User: How can a nanobody grip a patch where acidic side chains, greasy ones and exposed strand backbone lie side by side? The target is a cyclic nucleotide-binding domain-containing protein from Methylococcaceae.

Target: MHIDLFKNTDSVETFPAGTAIFSEGEDSDGLMYVLLEGEVEVFVGGKPVNLIGPGEFLGEIGLIDRGPRSATAIATMDSKLAPINEKRFQFLVRQTPNFALAVMRSMAERLRLPRD

Starting nanobody: QVQLVESGGGLVQAGGSLRLSCAASGRTDSIKAMGWFRQAQGKEREFVATILARSGRTYYTNSVKGRFTISRDDATNTVYLQMNSLKPEDTAIYYCAARVSSGYGELDDPNSYDYWGQGTQVTVSS

Predicted starting complex, target first:
């Protein structure tokens, strides 16, 4: 995904190293995020289970099902993220249909079991 | 497509030091973490240390804390394992591993790593 689409928006949020973007069990507020700069580690039940790099998504389940956060996301270094609510998501799909495919590919990769 | 080549193994007396190197080539921009695992004869491959690609945060198995240091040189795409105060129990084949996948997996789980080097032998004599 071209992260340049998000770098010049007023909504870019900065998370210092060690801070949580969101926490397991927390209300999702209907937001997902794109990591623009930095690195994020994802924890479930206190165990690190995923690493997020620039151009990748996190929190997409919270936007889609509006349930409580299923994981904790922690910035491992100073990081910049773009929050995406439902209206922004629909706008991005309308203007850039490949955005929807990028989100779906990300979800599919996270559901697949490791091979070899 | 990532290739990993280890070097720096050898024979050393107990209390000595070695520095292992792992040079990464190919699509190194996709690497999220690089680490070291080791396998002693007759045992399963066990976690030694890992370093995150962007933050440089480090993780170690308890038996090597304070003796081993993992570090990274971004200019050369090379990860190092400095092994000090070596013990005969450290004798093993040491494997470099790289994680690129976005899937579920703990940093100390060998199944969470997608690419492996050929291994380099470290032998610590008493």
């Amino acid at each position: 995904m071209h992260i340049d689409l998000f770098k010049n928006t007023d909504s870019v949020e900065t998370f210092p190293a060690g801070t949580a973007i969101f926490s397991e069990g927390e209300d999702s507020d209907g937001l997902m995020y794109v990591l623009l700069e930095g690195e994020v580690e994802v924890f479930v039940g206190g165990k690190p289970v995923n690493l997020i790099g620039p151009g990748e998504f996190l929190g997409e389940i919270g936007l889609i099902d509006r349930g409580p956060r299923s994981a904790t996301a922690i910035a491992t270094m100073d990081s910049k993220l773009a929050p995406i609510n439902e209206k922004r998501f629909q706008f991005l799909v309308r203007q850039t249909p490949n955005f929807a495919l990028a989100v779906m590919r990300s979800m599919a990769e996270r559901l697949r079991l490791p091979r070899d | 497509q990532v290739q990993l080549v280890e070097s720096g193994g050898g024979l050393v007396q107990a209390g000595g030091s070695l520095r292992l190197s792992c040079a990464a080539s190919g699509r190194t921009d996709s690497i999220k973490a690089m680490g070291w695992f080791r396998q002693a004869q007759g045992k399963e491959r066990e976690f030694v240390a890992t370093i995150l690609a962007r933050s440089g945060r480090t993780y170690y198995t308890n038996s090597v804390k304070g003796r081993f240091t993992i570090s990274r040189d971004d200019a050369t795409n090379t990860v190092y394992l400095q092994m000090n105060s070596l013990k005969p129990e450290d004798t093993a084949i040491y494997y470099c591993a790289a994680r690129v996948s976005s899937g579920y997996g703990e940093l100390d789980d060998p199944n969470s790593y997608d690419y492996w080097g050929q291994g380099t032998q470290v032998t610590v004599s008493s």

Model: It has to replace the water around polar groups with suitable partners while covering the nonpolar surface between them. All structures and binding outcomes here are computed, not measured in a laboratory. Numbering runs sequentially along each chain, with no antibody scheme.

User: What do S101G and Y104F do together in CDR3?

Model: Predicted binding is essentially unchanged. The binder's Ser101 has no steady contact, and glycine there only grazes the target's Glu109. Phe104 rests against the target's Val49 and Asn50, whereas tyrosine only brushes Val49. The closer fit brings no net gain, so the starting sequence remains the working design.

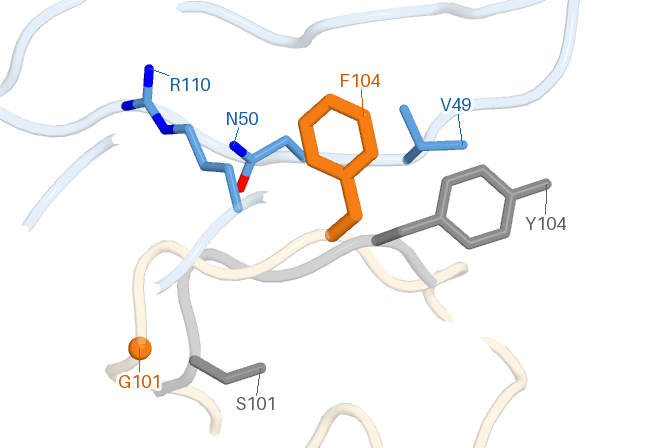
Y104F and S101G near the target's Val49, Asn50 and Arg110, with old side chains gray, new ones orange and target residues blue. In every panel, a dashed line is a polar contact in that particular model; the text counts only contacts that most of the models share.

User: And G105Y, in the same loop?

Model: This variant comes out about level in the prediction. Tyr105 keeps glycine's backbone hydrogen bond with the target's Val49, lies against Val49, Asn50 and Leu51, and hydrogen-bonds to Glu41. Other contacts come and go, with the binder's Lys32 and Glu106 no longer packing on the target's Leu51 and Lys47, respectively. Gains and losses may cancel, and the substitution is not kept.

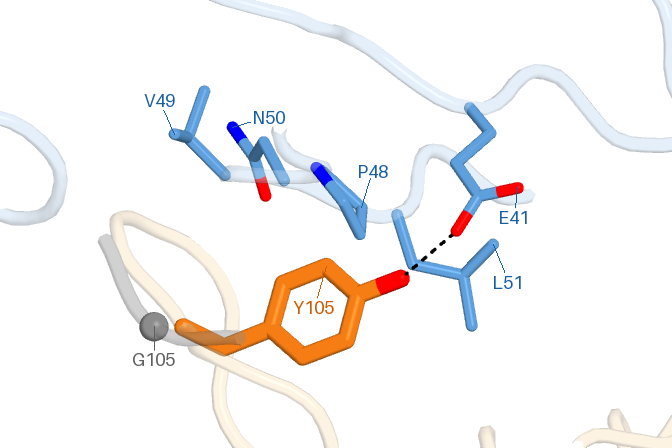
G105Y beside the target's Glu41, Val49, Asn50 and Leu51.

User: What about S55A in CDR2?

Model: It is predicted to destabilize the complex severely, and no reliable binding arrangement emerges. The binder's Ser55 hydrogen-bonds to the target's Glu39 through both backbone and side chain, and sits against Thr76 and Met77. Alanine lacks the hydroxyl, which suggests that this carboxylate needs a small donor beside it. Serine stays.

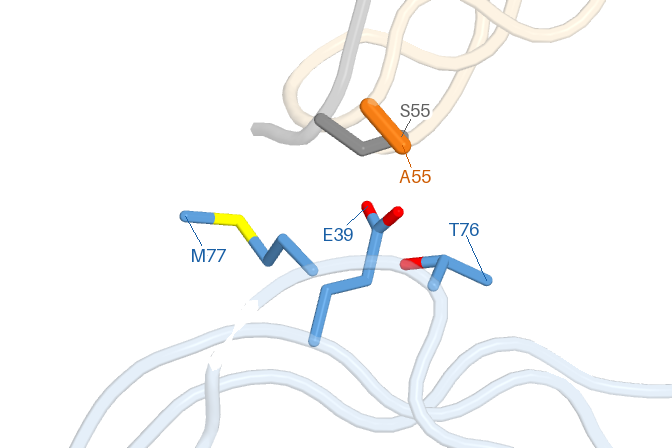
S55A with the target's Glu39, Thr76 and Met77.

User: How does Y59F fare, also in CDR2?

Model: Predicted binding is sharply reduced, leaving the nanobody's placement uncertain. The binder's Tyr59 hydrogen-bonds to the target's Glu41. Phenylalanine keeps the ring but cannot make that bond, so the hydroxyl is probably what counts. Tyrosine is retained.

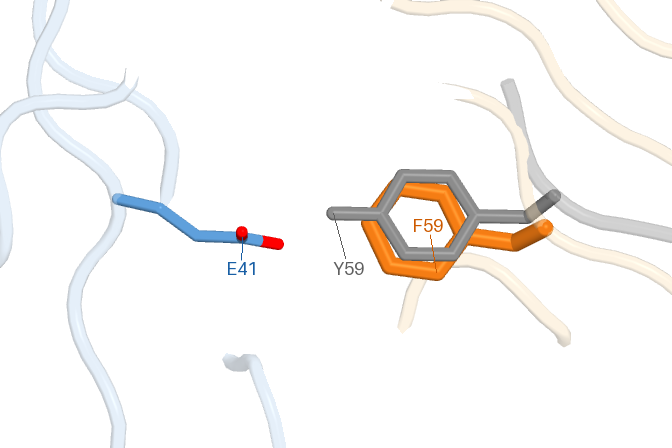
Y59F next to the target's Glu41.

User: Suppose K32D in CDR1 is combined with L52H and S55K in CDR2?

Model: The variant falls far behind in the prediction and is dropped, with no dependable model of its complex. The binder's Lys32 normally forms a salt bridge with the target's Glu56 and a hydrogen bond to the Leu51 backbone, and aspartate would put like charges together. The binder also gives up Leu52, which leans on the target's Glu39 and Leu51, and the Ser55 hydroxyl. Any of these could contribute.

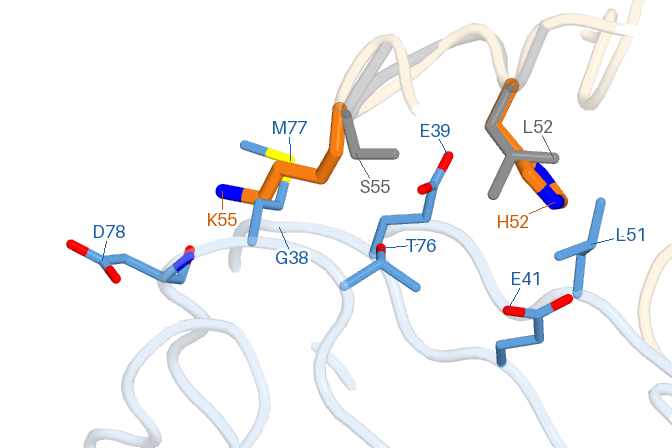
S55K and L52H laid onto the earlier design's pose, near the target's Glu39, Glu41, Leu51, Thr76 and Met77.

User: What happens with R54K in CDR2 and G105N in CDR3?

Model: The pair is predicted to diminish binding greatly, with no trustworthy placement, and is set aside. The binder's Arg54 hydrogen-bonds to the target's Gly38 backbone, uses its own backbone to bond to Glu39, and lies along Glu39 and Pro54. Lysine preserves the charge but not the flat guanidinium group. Asparagine, meanwhile, might disturb the backbone bond between the binder's Gly105 and the target's Val49. The two effects cannot be separated.

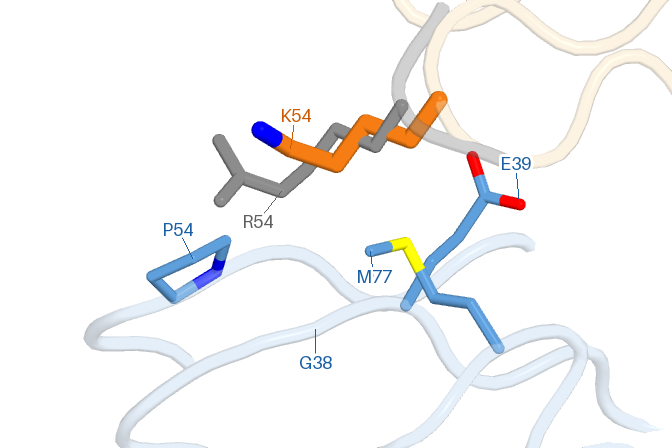
R54K near the target's Gly38, Glu39, Pro54 and Met77.

User: And L52Y in CDR2 with G105Y and E106T in CDR3?

Model: Predicted binding is improved, and this becomes the working design. Tyr52 covers the target's Glu39 and Leu51 as leucine does, but also packs on Glu41 and hydrogen-bonds to it. The binder's Arg57 gains a salt bridge to that same glutamate, and its Tyr59 settles against the target's Pro48.

In CDR3, Tyr105 only skims the target's Pro48 and Val49, without glycine's backbone bond, and Thr106 has less contact with the target's Lys47 than glutamate does. Better pairing of the target's Glu41 is a plausible explanation, though no substitution can claim the gain alone.

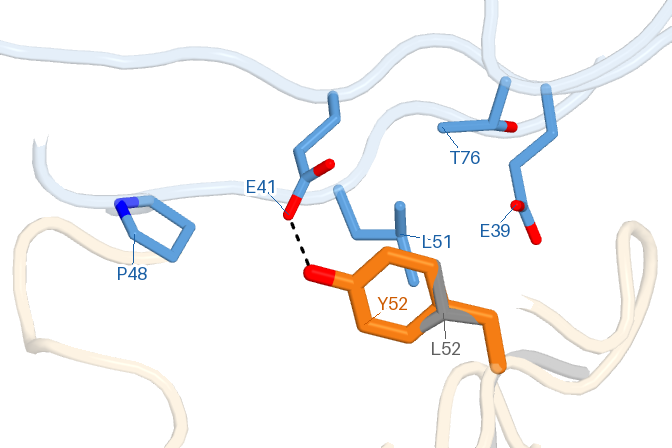
L52Y among the target's Glu39, Glu41, Pro48 and Leu51.

User: What of Y52F together with S102R and G103L in CDR3?

Model: This combination comes out behind in the prediction and is not adopted. The nanobody shifts, and Phe52, unable to hydrogen-bond to the target's Glu41, lies on Asn50 and Leu51 instead. Arg102 reaches the target's Pro114, while Leu103 makes only glancing contact. New hydrogen bonds form to the target's Pro48 and Val49 backbone, but the binder's Lys32 loses its salt bridge and hydrogen bond, and its Arg54 loses the bond to the target's Glu39. That trade appears unfavorable, whichever substitution causes it.

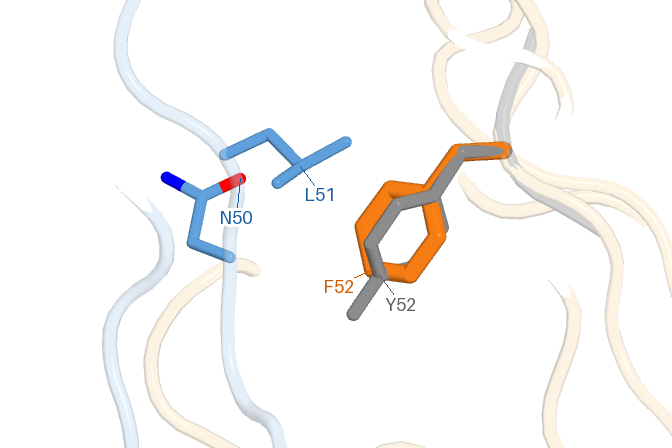
Y52F by the target's Asn50 and Leu51, with the old binder laid onto the new pose.

User: What do two prolines do, R54P in CDR2 and L107P in CDR3?

Model: They are predicted to stabilize the complex, and both enter the working design. The binder's Pro54 rests on the target's Glu39 and Met77 but, having no backbone NH, gives up arginine's bond to Glu39. Pro107 packs against the target's Pro48, which leucine hardly reaches, and the binder's Tyr105 gains a backbone bond with the target's Asn50. Proline may hold CDR3 in a shape that suits the strand, although the pair is only judged together.

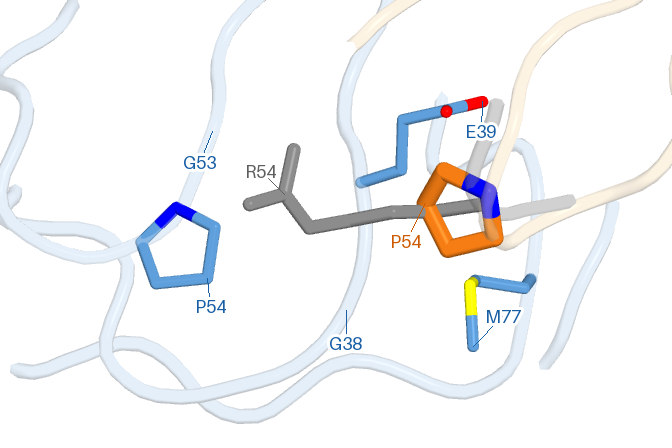
R54P alongside the target's Gly38, Glu39, Pro54 and Met77.

User: How about Y104R in CDR3?

Model: Arginine is predicted to boost binding and is carried forward. Tyr104 lies against the target's Val49, whereas Arg104 packs on the target's Arg110. Guanidinium groups can stack despite their like charges, but this contact does not clearly explain the gain.

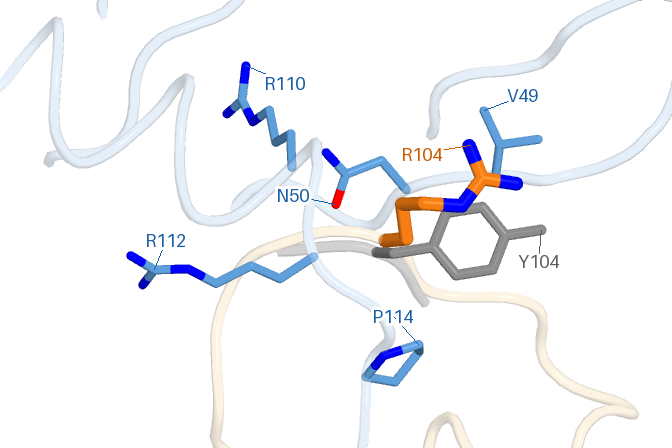
Y104R with the target's Val49, Asn50, Arg110 and Pro114.

User: And G103D next door?

Model: The variant is predicted to destabilize the complex badly, and yields no convincing bound structure. The binder's Gly103 sits just within reach of the target's Asn50, Glu109 and Arg110. Aspartate might crowd that space, repel Glu109 or strain a turn that needs glycine's flexibility. Glycine remains.

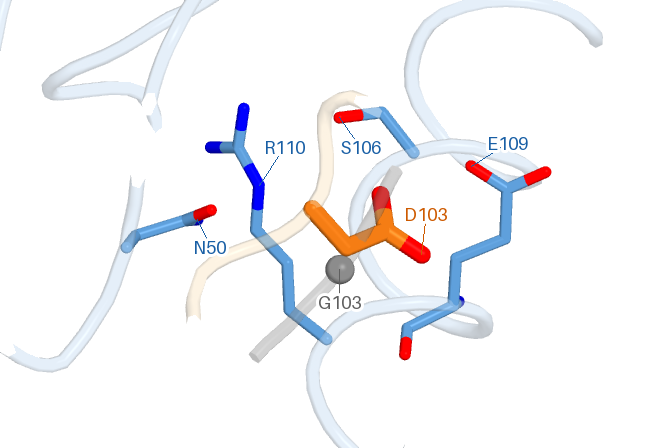
G103D laid onto the earlier design's pose, near the target's Asn50, Glu109 and Arg110.

User: What if P54R puts arginine back in CDR2?

Model: It comes out ahead in the prediction and joins the working design. Arg54 trades proline's contact with the target's Met77 for packing on the target's Pro54, and restores the hydrogen bonds to Gly38 and Glu39. This suggests that the earlier gain from the prolines owes more to L107P. The binder's Arg104 also stops packing on the target's Arg110, so that contact seems dispensable.

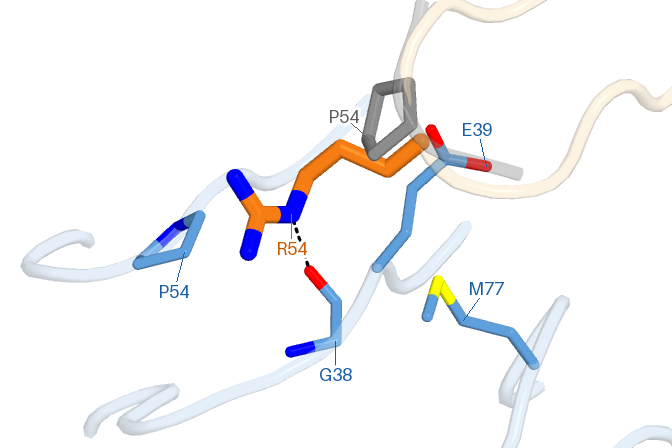
P54R beside the target's Gly38, Glu39, Pro54 and Met77.

User: How do K32N, R54F and Y105S fare, one in each CDR?

Model: Together they are predicted to diminish binding drastically, with no credible arrangement, and none is kept. Asn32 cannot form lysine's salt bridge to the target's Glu56, and Phe54 has no side-chain donor for the target's Gly38. Ser105 could in principle still pair with the target's strand, but lacks the ring that covers Asn50 and Leu51. The loss cannot be assigned to any one of them.

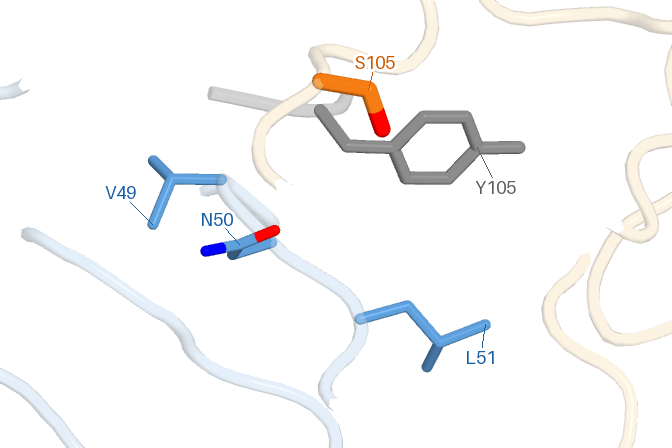
Y105S against the target's Val49, Asn50 and Leu51.

User: What about Y52N and R54L in CDR2, with R104Q in CDR3?

Model: Predicted binding is greatly reduced, and the working design stands. No reliable complex emerges, so only the old contacts offer clues. Asn52 is probably too short to span the target's Leu51 and Glu41 as tyrosine does, and Leu54 cannot replace arginine's bond to the target's Gly38. The binder's Arg104 only brushes the target's Val49, Asn50, Leu113 and Pro114, so glutamine's part is unclear.

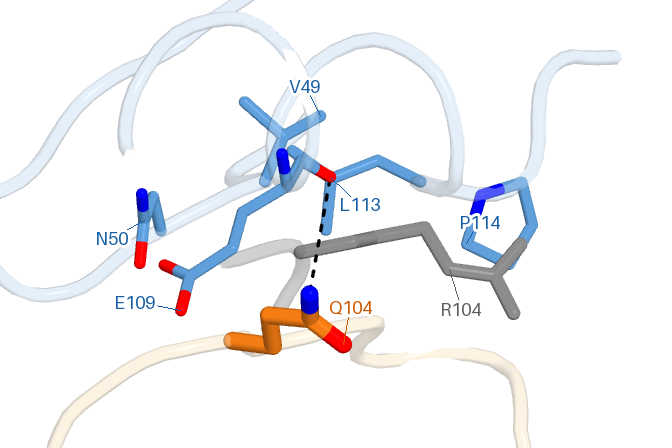
R104Q near the target's Val49, Asn50, Leu113 and Pro114.

User: And Y105L alone in CDR3?

Model: Leucine comes out behind in the prediction, so tyrosine stays. Leu105 keeps the backbone bonds with the target's Val49 and Asn50 and still touches Leu51, but no longer packs on Asn50. The binder's Arg54 also loses its bond to the target's Glu39. The broad ring seems to help seat this design, even though G105Y alone makes no predicted difference to the starting one.

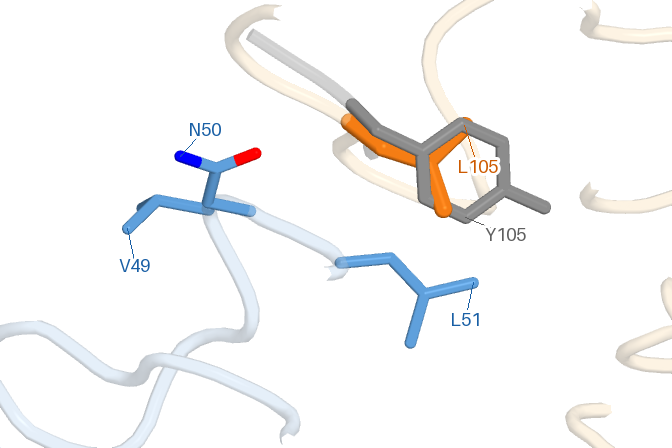
Y105L along the target's Val49, Asn50 and Leu51.

User: Which design is best overall?

Model: The one carrying L52Y, Y104R, G105Y, E106T and L107P. It comes out far ahead of the start in the prediction, with a confidently modelled interface.

Final nanobody: QVQLVESGGGLVQAGGSLRLSCAASGRTDSIKAMGWFRQAQGKEREFVATIYARSGRTYYTNSVKGRFTISRDDATNTVYLQMNSLKPEDTAIYYCAARVSSGRYTPDDPNSYDYWGQGTQVTVSS

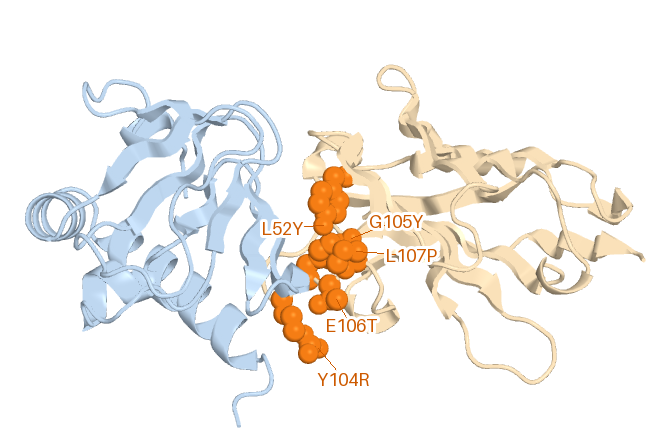
The whole final complex, with the target pale blue, the binder pale orange and side chains that differ from the start as orange spheres.

User: So what does this target want from a binder?

Model: The predictions favor hydrogen-bond donors and positive charges around its glutamates. The binder's Ser55 hydroxyl and Arg54 backbone serve the target's Glu39, with that arginine also reaching Gly38. The binder's Tyr52, Arg57 and Tyr59 surround the target's Glu41, and its Lys32 pairs with the target's Glu56.

Along the target's strand from Pro48 to Leu51, they favor backbone pairing backed by close packing. The binder's Tyr105 supplies both, while Thr106 hydrogen-bonds to the target's Pro48 backbone and Pro107 rests against that residue. Arginine is preferred to tyrosine at binder position 104, for unclear reasons.

The clearest things to avoid in the binder are removing the hydroxyl at 55 or 59, placing aspartate at 103, and swapping Tyr105 for leucine or Arg54 for proline. Replacing Lys32 also looks risky, though that evidence comes only from combined substitutions.